Interviewer: The target is an MPN domain-containing protein from unclassified Chloroflexota.

Target sequence: MPDPIRAEIVAHARAEAPKEACGLIAGRDGAPVRVVRCANAHPAPVTRYVIDSREQLRAFRDMEAKGEELVAIYHSHPVTQPYPSPTDRAEAHYPEAYYVLVSLRDATPDVRAYRVLDGWVREVELA

Starting minibinder: GPKRKVNQLIMETDFTDKEAAEAAGFFSRFTRKWLLKQGVKDKNIFFDVVYKDGQLTVDVLVQ

Co-folded model of the target and the binder:
């Protein structure tokens, strides 16, 4: 993961804490190029997230207009480990995307990436 | 052989029918590219789209 992309999602996570931050990472030819910060529309945003559907649609329109594609969906865990919760796994509908977790549990932010398919989780390396 | 569901988008939303079709289109194009990269033949990739009662569902099927 490029340093500017990592820095932006960490900054977003810090700005929203103790609420979970969320958003999308757009790319070109599979390489991350742009963060799309999204609002967490969940009624219980400290422990859950949902990206507003119209915001998601606008982001997809913008990606297509720029010749970009969805690379990753990210969200933050302000107080817990950087691992998808059972709910995160059940609601992961884009198996072709990376799921990126930003944990602020420790003083040094911990950013991890996963593939999530049918409730299965596999950690992957993003450079 | 029979079609198998390999993925599903579920989205709770207040979209118009046009917006739902557009969203389903983006998901379908994105998923097709991924499946082609995984070696699935284009002729064996299918999408079933249902939008009802504020729920958009896109089933991804491979034969």
């Amino acid at each position: 993961m490029p340093d500017p992309i990592r820095a932006e999602i960490v900054a977003h996570a810090r700005a929203e804490a103790p609420k979970e931050a969320c958003g999308l990472i757009a790319g070109r030819d599979g390489a991350p190029v742009r963060v799309v910060r999204c609002a967490n529309a969940h009624p219980a945003p400290v422990t859950r997230y949902v990206i507003d559907s119209r915001e998601q649609l606008r982001a997809f329109r913008d990606m297509e207009a720029k010749g970009e594609e969805l690379v990753a969906i990210y969200h933050s865990h302000p107080v817990t480990q950087p691992y998808p919760s059972p709910t995160d796994r059940a609601e992961a509908h884009y198996p072709e995307a990376y799921y990126v977790l930003v944990s602020l549990r420790d003083a040094t932010p911990d950013v991890r990436a996963y593939r999530v398919l049918d409730g299965w989780v596999r950690e992957v390396e993003l450079a | 052989g029979p079609k198998r569901k390999v993925n599903q988008l579920i989205m709770e939303t207040d979209f118009t029918d046009k917006e739902a079709a557009e969203a389903a289109g983006f998901f379908s194009r994105f998923t097709r590219k991924w499946l082609l990269k995984q070696g699935v033949k284009d002729k064996n990739i299918f999408f079933d789209v249902v939008y009802k009662d504020g729920q958009l569902t896109v089933d991804v099927l491979v034969q």

All structures and outcomes here are a model's predictions, plausible but not measured.

The first variant is W34Y. What does it change?

Designer: The binder's Trp34, on its helix, rests against target Pro95 and Glu96. With tyrosine, computed binding stays about level, so the starting design remains the running best. The smaller ring keeps Glu96 and loses Pro95, suggesting that this proline contact adds little.

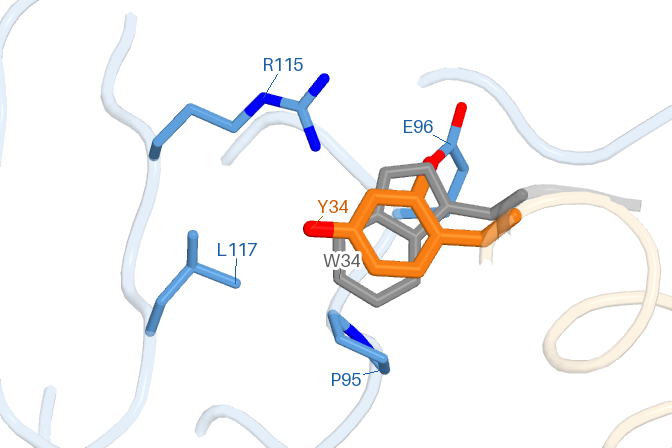
W34Y near target Pro95, Glu96, Arg115 and Leu117, with the old side chain gray, the new one orange and target residues blue. Dashes in these pictures mark polar contacts in a single prediction; some don't hold up in repeat predictions, and the text doesn't count them.

Interviewer: What about F27I, on the same helix?

Designer: Binder Phe27 lies against target Tyr94. Computed binding hardly moves, and the substitution is not kept. Isoleucine only grazes target Phe60 and Tyr94, but binder Phe30 now reaches Phe60, which may compensate.

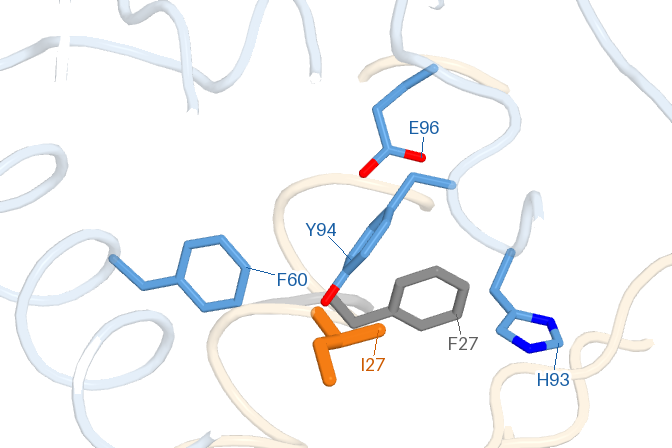
F27I with target Phe60, His93, Tyr94 and Glu96.

Interviewer: And Q8H, in the binder's first strand?

Designer: Gln8 only brushes target His93. There is no real change in computed binding, so glutamine stays. Histidine makes the same faint contact, apparently gaining nothing from its ring.

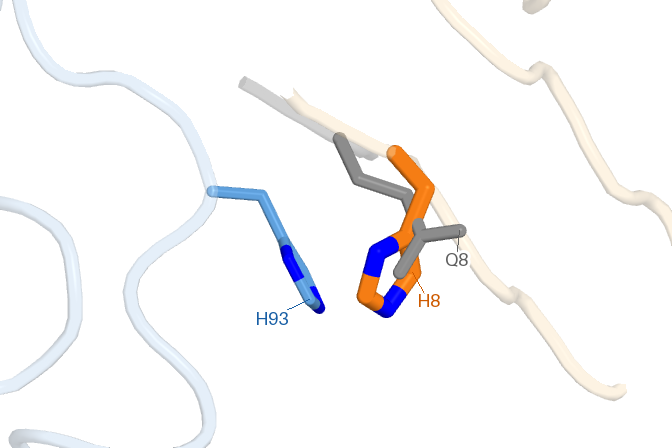
Q8H beside target His93.

Interviewer: What happens with F26I?

Designer: Phe26, in the binder's helix, touches target Leu57, Phe60, Arg61 and Glu64. Computed binding goes up sharply, making this the running best. Isoleucine keeps all but Leu57, and the binder shifts. Its Met11 meets target Gln56, its Thr13 hydrogen-bonds to target Ser53, and its Phe30 gains target Phe60, while some contact with target Pro95 and Glu96 is lost. A less bulky side chain may let the two helices settle together better.

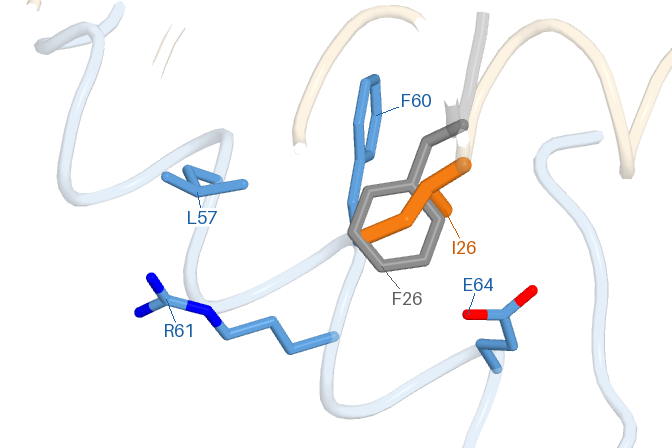
F26I among target Leu57, Phe60, Arg61 and Glu64.

Interviewer: With Ile26 carried forward, how does N7H fare?

Designer: Asn7, in the binder's first strand, now sits against target Glu96. The substitution sends computed binding down and is dropped. Histidine touches target Pro95 instead. Perhaps the compact amide fits beside this loop better than a ring, though the contacts do not settle it.

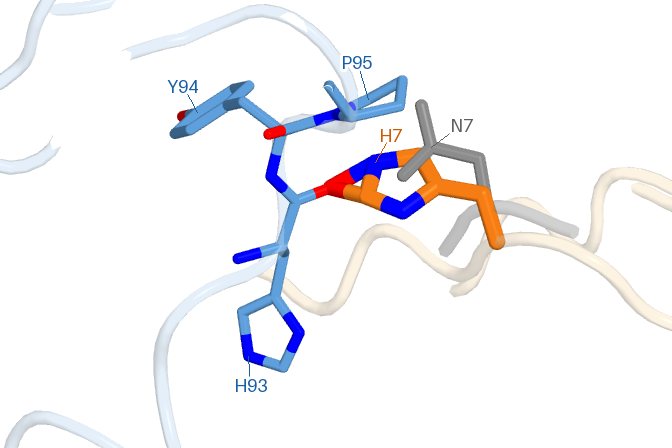
N7H near target His93, Tyr94 and Pro95, with the old binder laid onto the new pose.

Interviewer: What does F30Y do?

Designer: The binder's helical Phe30 nestles among target Phe60, Met63, Glu64, Glu69 and Leu70. Computed binding goes down steeply, so phenylalanine stays. Tyrosine leaves that patch for target Tyr94, and binder Ile26 loses target Arg61 and Glu64. The likely trouble is the hydroxyl, which is costly to bury without a hydrogen-bond partner. New contacts along the target's His93 to Glu96 loop apparently cannot make up for it.

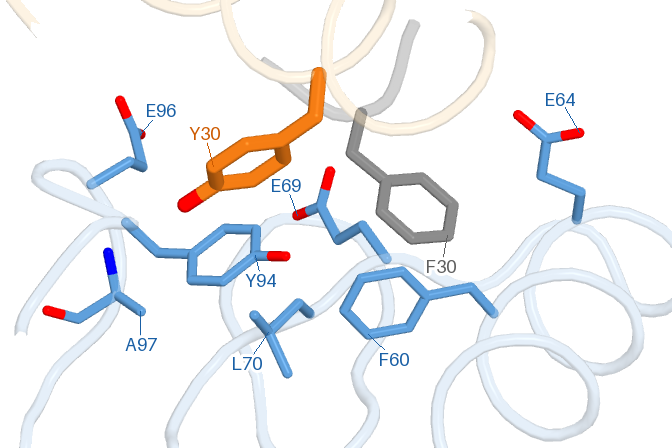
F30Y with target residues including Phe60, Glu64, Leu70 and Tyr94.

Interviewer: How about I26V?

Designer: Binder Ile26 contacts target Phe60, Arg61 and Glu64. Removing one carbon takes computed binding far down, and the variant is set aside. Valine reaches only Phe60, and binder Thr13 loses its hydrogen bond to target Ser53. Valine is probably too short to span this part of the target helix.

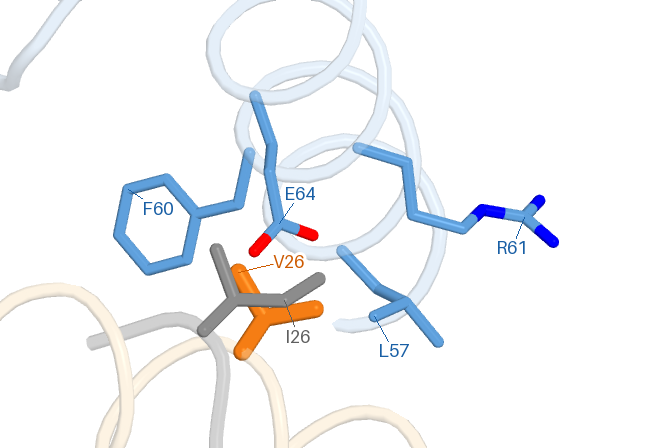
I26V facing target Leu57, Phe60, Arg61 and Glu64.

Interviewer: And I26H, at the same position?

Designer: Again the isoleucine starts against target Phe60, Arg61 and Glu64. Computed binding is essentially unchanged, and Ile26 remains. Histidine holds all three contacts and hydrogen-bonds to Glu64, while binder Lys5 gains a salt bridge to target Asp118. This suggests that a polar side chain is acceptable here if its size and shape fit.

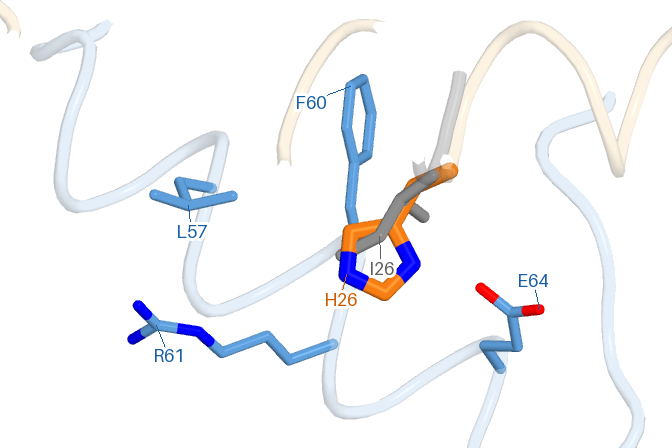
I26H alongside target Leu57, Phe60, Arg61 and Glu64.

Interviewer: What comes of F30I?

Designer: The binder's Phe30 ring spans target Phe60, Met63, Glu64, Glu69 and Leu70. With isoleucine, computed binding goes down, so the running best stands. Of those contacts only Glu64 survives, and binder Lys33 loses its salt bridge to target Glu69. Being hydrophobic seems insufficient without the ring's reach and breadth.

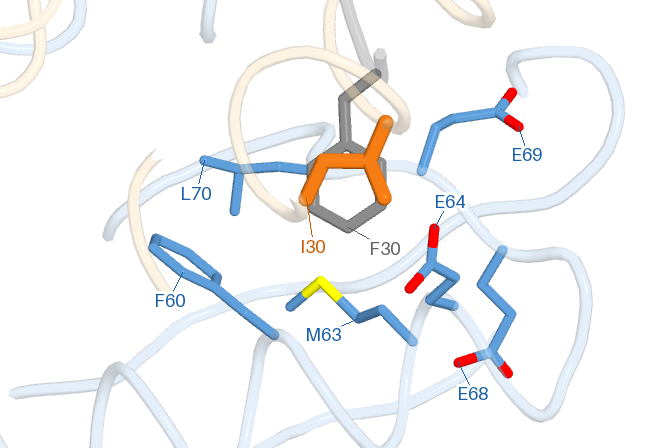
F30I with target Phe60, Met63, Glu64, Glu68, Glu69 and Leu70.

Interviewer: What about A23F?

Designer: Ala23, in the binder's helix, scarcely reaches target Leu57 and Phe60. Computed binding goes up, and this variant becomes the running best. Phenylalanine lies against both, as well as target Gln56, probably filling space that alanine leaves open. Binder Met11 loses target Ser53 and Gln56, while binder Asn7 and Asp14 gain hydrogen bonds to target His93 and Arg54, respectively.

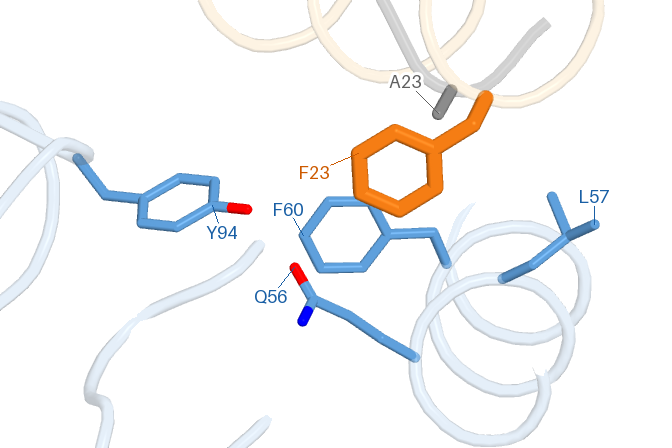
A23F among target Gln56, Leu57, Phe60 and Tyr94.

Interviewer: The binder now carries Phe23 and Ile26. How does F15V compare?

Designer: Phe15, in the loop before the binder's helix, covers target Ser53, Arg54 and Leu57. Computed binding goes down a long way, and Phe15 is retained. Valine touches only Arg54, so the large ring is likely needed to cover this end of the target helix.

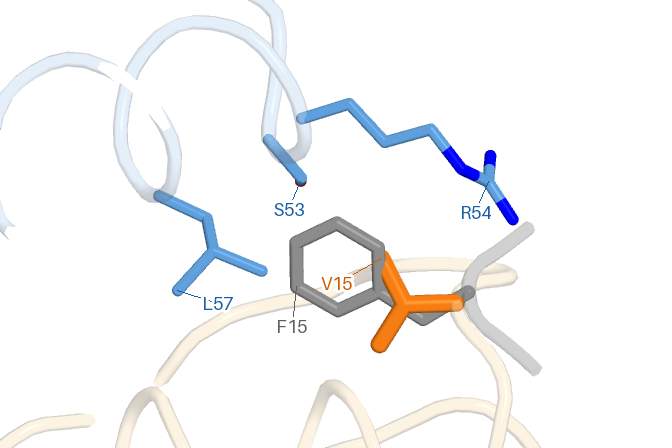
F15V beside target Ser53, Arg54 and Leu57.

Interviewer: And Q8K?

Designer: Binder Gln8 now makes a backbone hydrogen bond with target His93. Lysine leaves computed binding about where it is and is not adopted. The bond persists, as expected of an interaction that does not use the side chain.

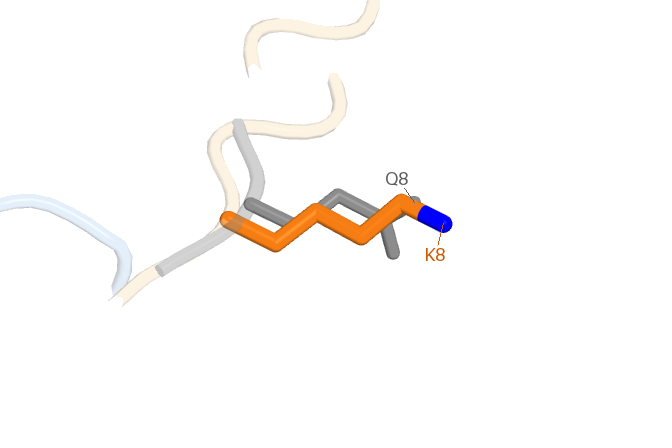
Q8K, with no target residue close enough to be drawn.

Interviewer: What does W34Y do in this running best?

Designer: Binder Trp34 leans on target Pro95 and Glu96. Computed binding again holds steady, and tryptophan stays. Tyrosine keeps only Glu96, with small rearrangements elsewhere. The same result in two backgrounds suggests that either aromatic ring serves.

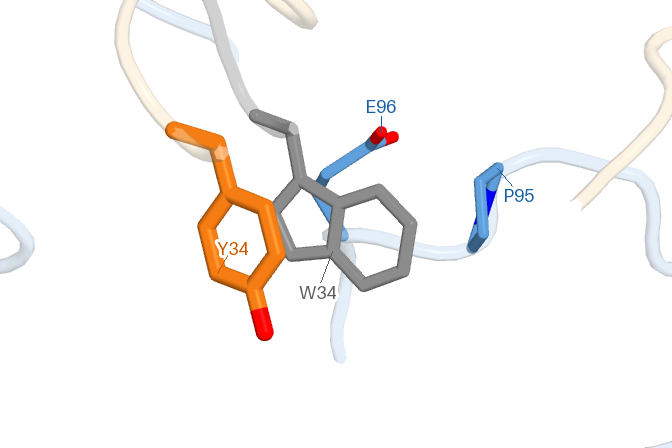
W34Y next to target Pro95 and Glu96.

Interviewer: How about E22Y?

Designer: Glu22, on the binder's helix, touches target Leu57 and forms a salt bridge with target Arg61. This substitution drives computed binding down heavily and is discarded. Tyrosine touches both residues but has no negative charge to pair with arginine. Losing that pairing is the likely cost.

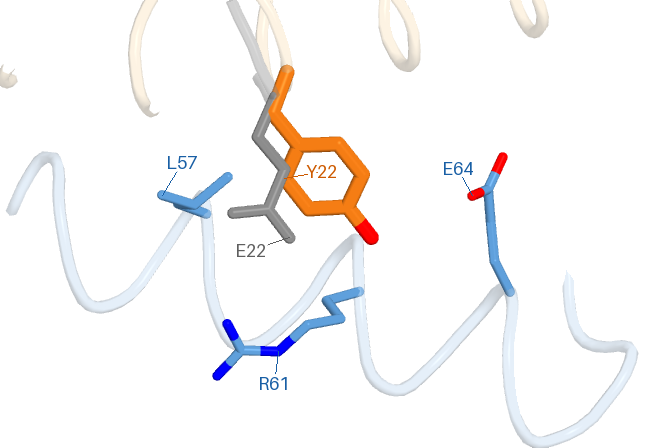
E22Y near target Leu57, Arg61 and Glu64.

Interviewer: What happens with K43E?

Designer: Lys43 sits in a binder loop with no lasting target contact. Computed binding is much the same, so lysine remains. Glutamate finds no stable partner either, which probably explains why reversing the charge matters so little.

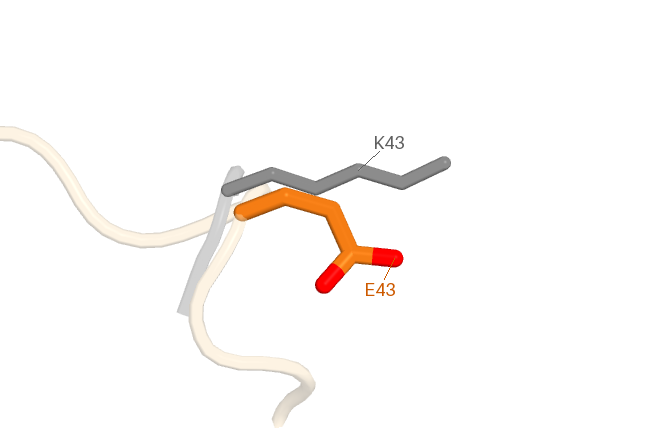
K43E, with no target residue near enough to show.

Interviewer: And T31V?

Designer: Thr31, in the binder's helix, has no consistent target partner in the running best. Computed binding goes up with valine, and the substitution is carried forward. Valine meets target Pro95, and binder Phe30 gains contact with target Leu70. Swapping a hydroxyl for a methyl preserves the branched shape and plausibly suits proline's nonpolar ring.

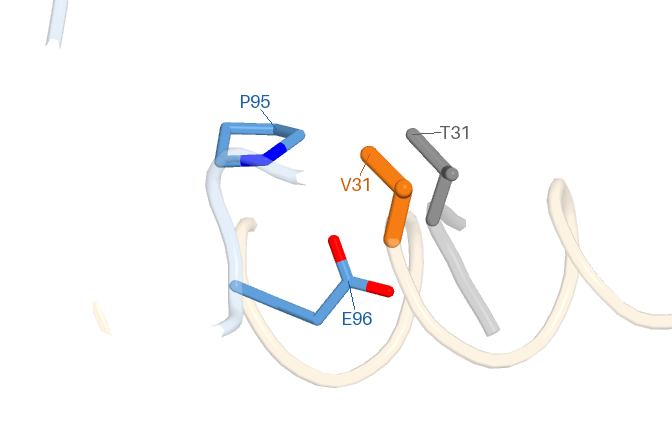
T31V beside target Pro95 and Glu96.

Interviewer: With Val31 in place, what does I26K do?

Designer: Binder Ile26 still rests against target Phe60, Arg61 and Glu64. Computed binding goes down markedly, so isoleucine stays. Lysine forms a salt bridge with Glu64 and touches target Leu57, but gives up Phe60 and Arg61. The charge pair apparently cannot replace a snug fit, and the nearby Arg61 may also repel lysine.

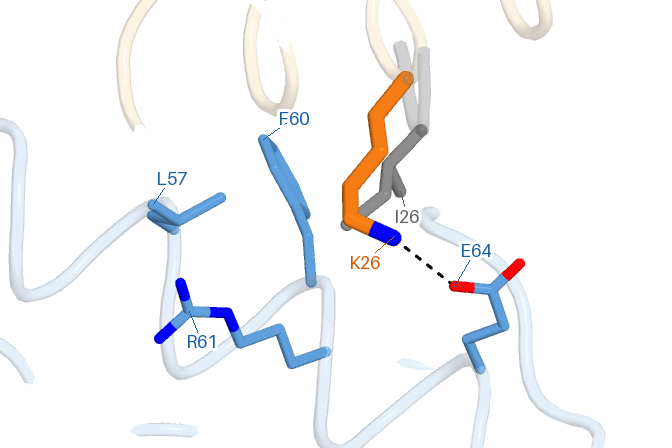
I26K among target Leu57, Phe60, Arg61 and Glu64.

Interviewer: Which design is best overall?

Designer: The one combining F26I, A23F and T31V. Its computed binding is far above the starting design's, and its interface is predicted with confidence.

Final minibinder: GPKRKVNQLIMETDFTDKEAAEFAGIFSRFVRKWLLKQGVKDKNIFFDVVYKDGQLTVDVLVQ

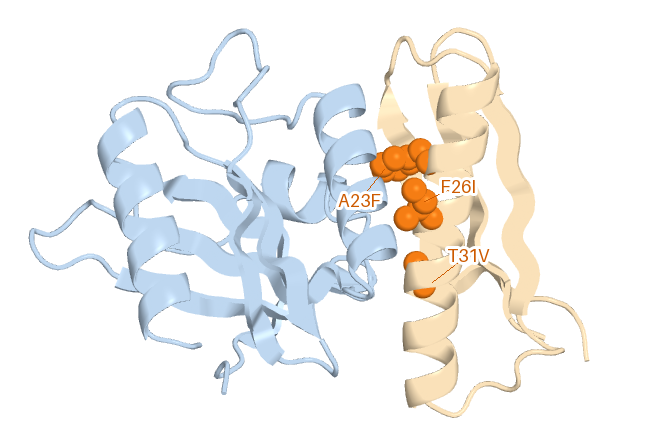
The whole final complex, with the target pale blue, the binder pale orange and side chains that differ from the start as orange spheres.

Interviewer: So what does this target want from a binder?

Designer: The predictions favor a hydrophobic helix face fitted to the target helix around Leu57 and Phe60. On the binder, that means phenylalanine rather than alanine at 23, and phenylalanine at 30 to reach target Met63 and Leu70, where tyrosine and isoleucine both do worse. Between them, position 26 prefers a medium-sized side chain. Isoleucine or histidine serves, while bulky phenylalanine, short valine and charged lysine are best avoided.

On either side of this core, the predictions favor a broad ring at binder position 15, covering target Ser53, Arg54 and Leu57, and a small nonpolar valine at 31 against target Pro95. Binder positions 8, 27, 34 and 43 tolerate the substitutions tried, while position 7 prefers asparagine to histidine.

Complementary charges line the modelled edge. Binder Asp14 and Glu19 pair with target Arg54, binder Glu22 with target Arg61, binder Arg29 with target Glu64, and binder Lys33 and Lys37 with target Glu69. Only Glu22 is probed directly, and there the predictions favor keeping the acid over trading it for an aromatic contact.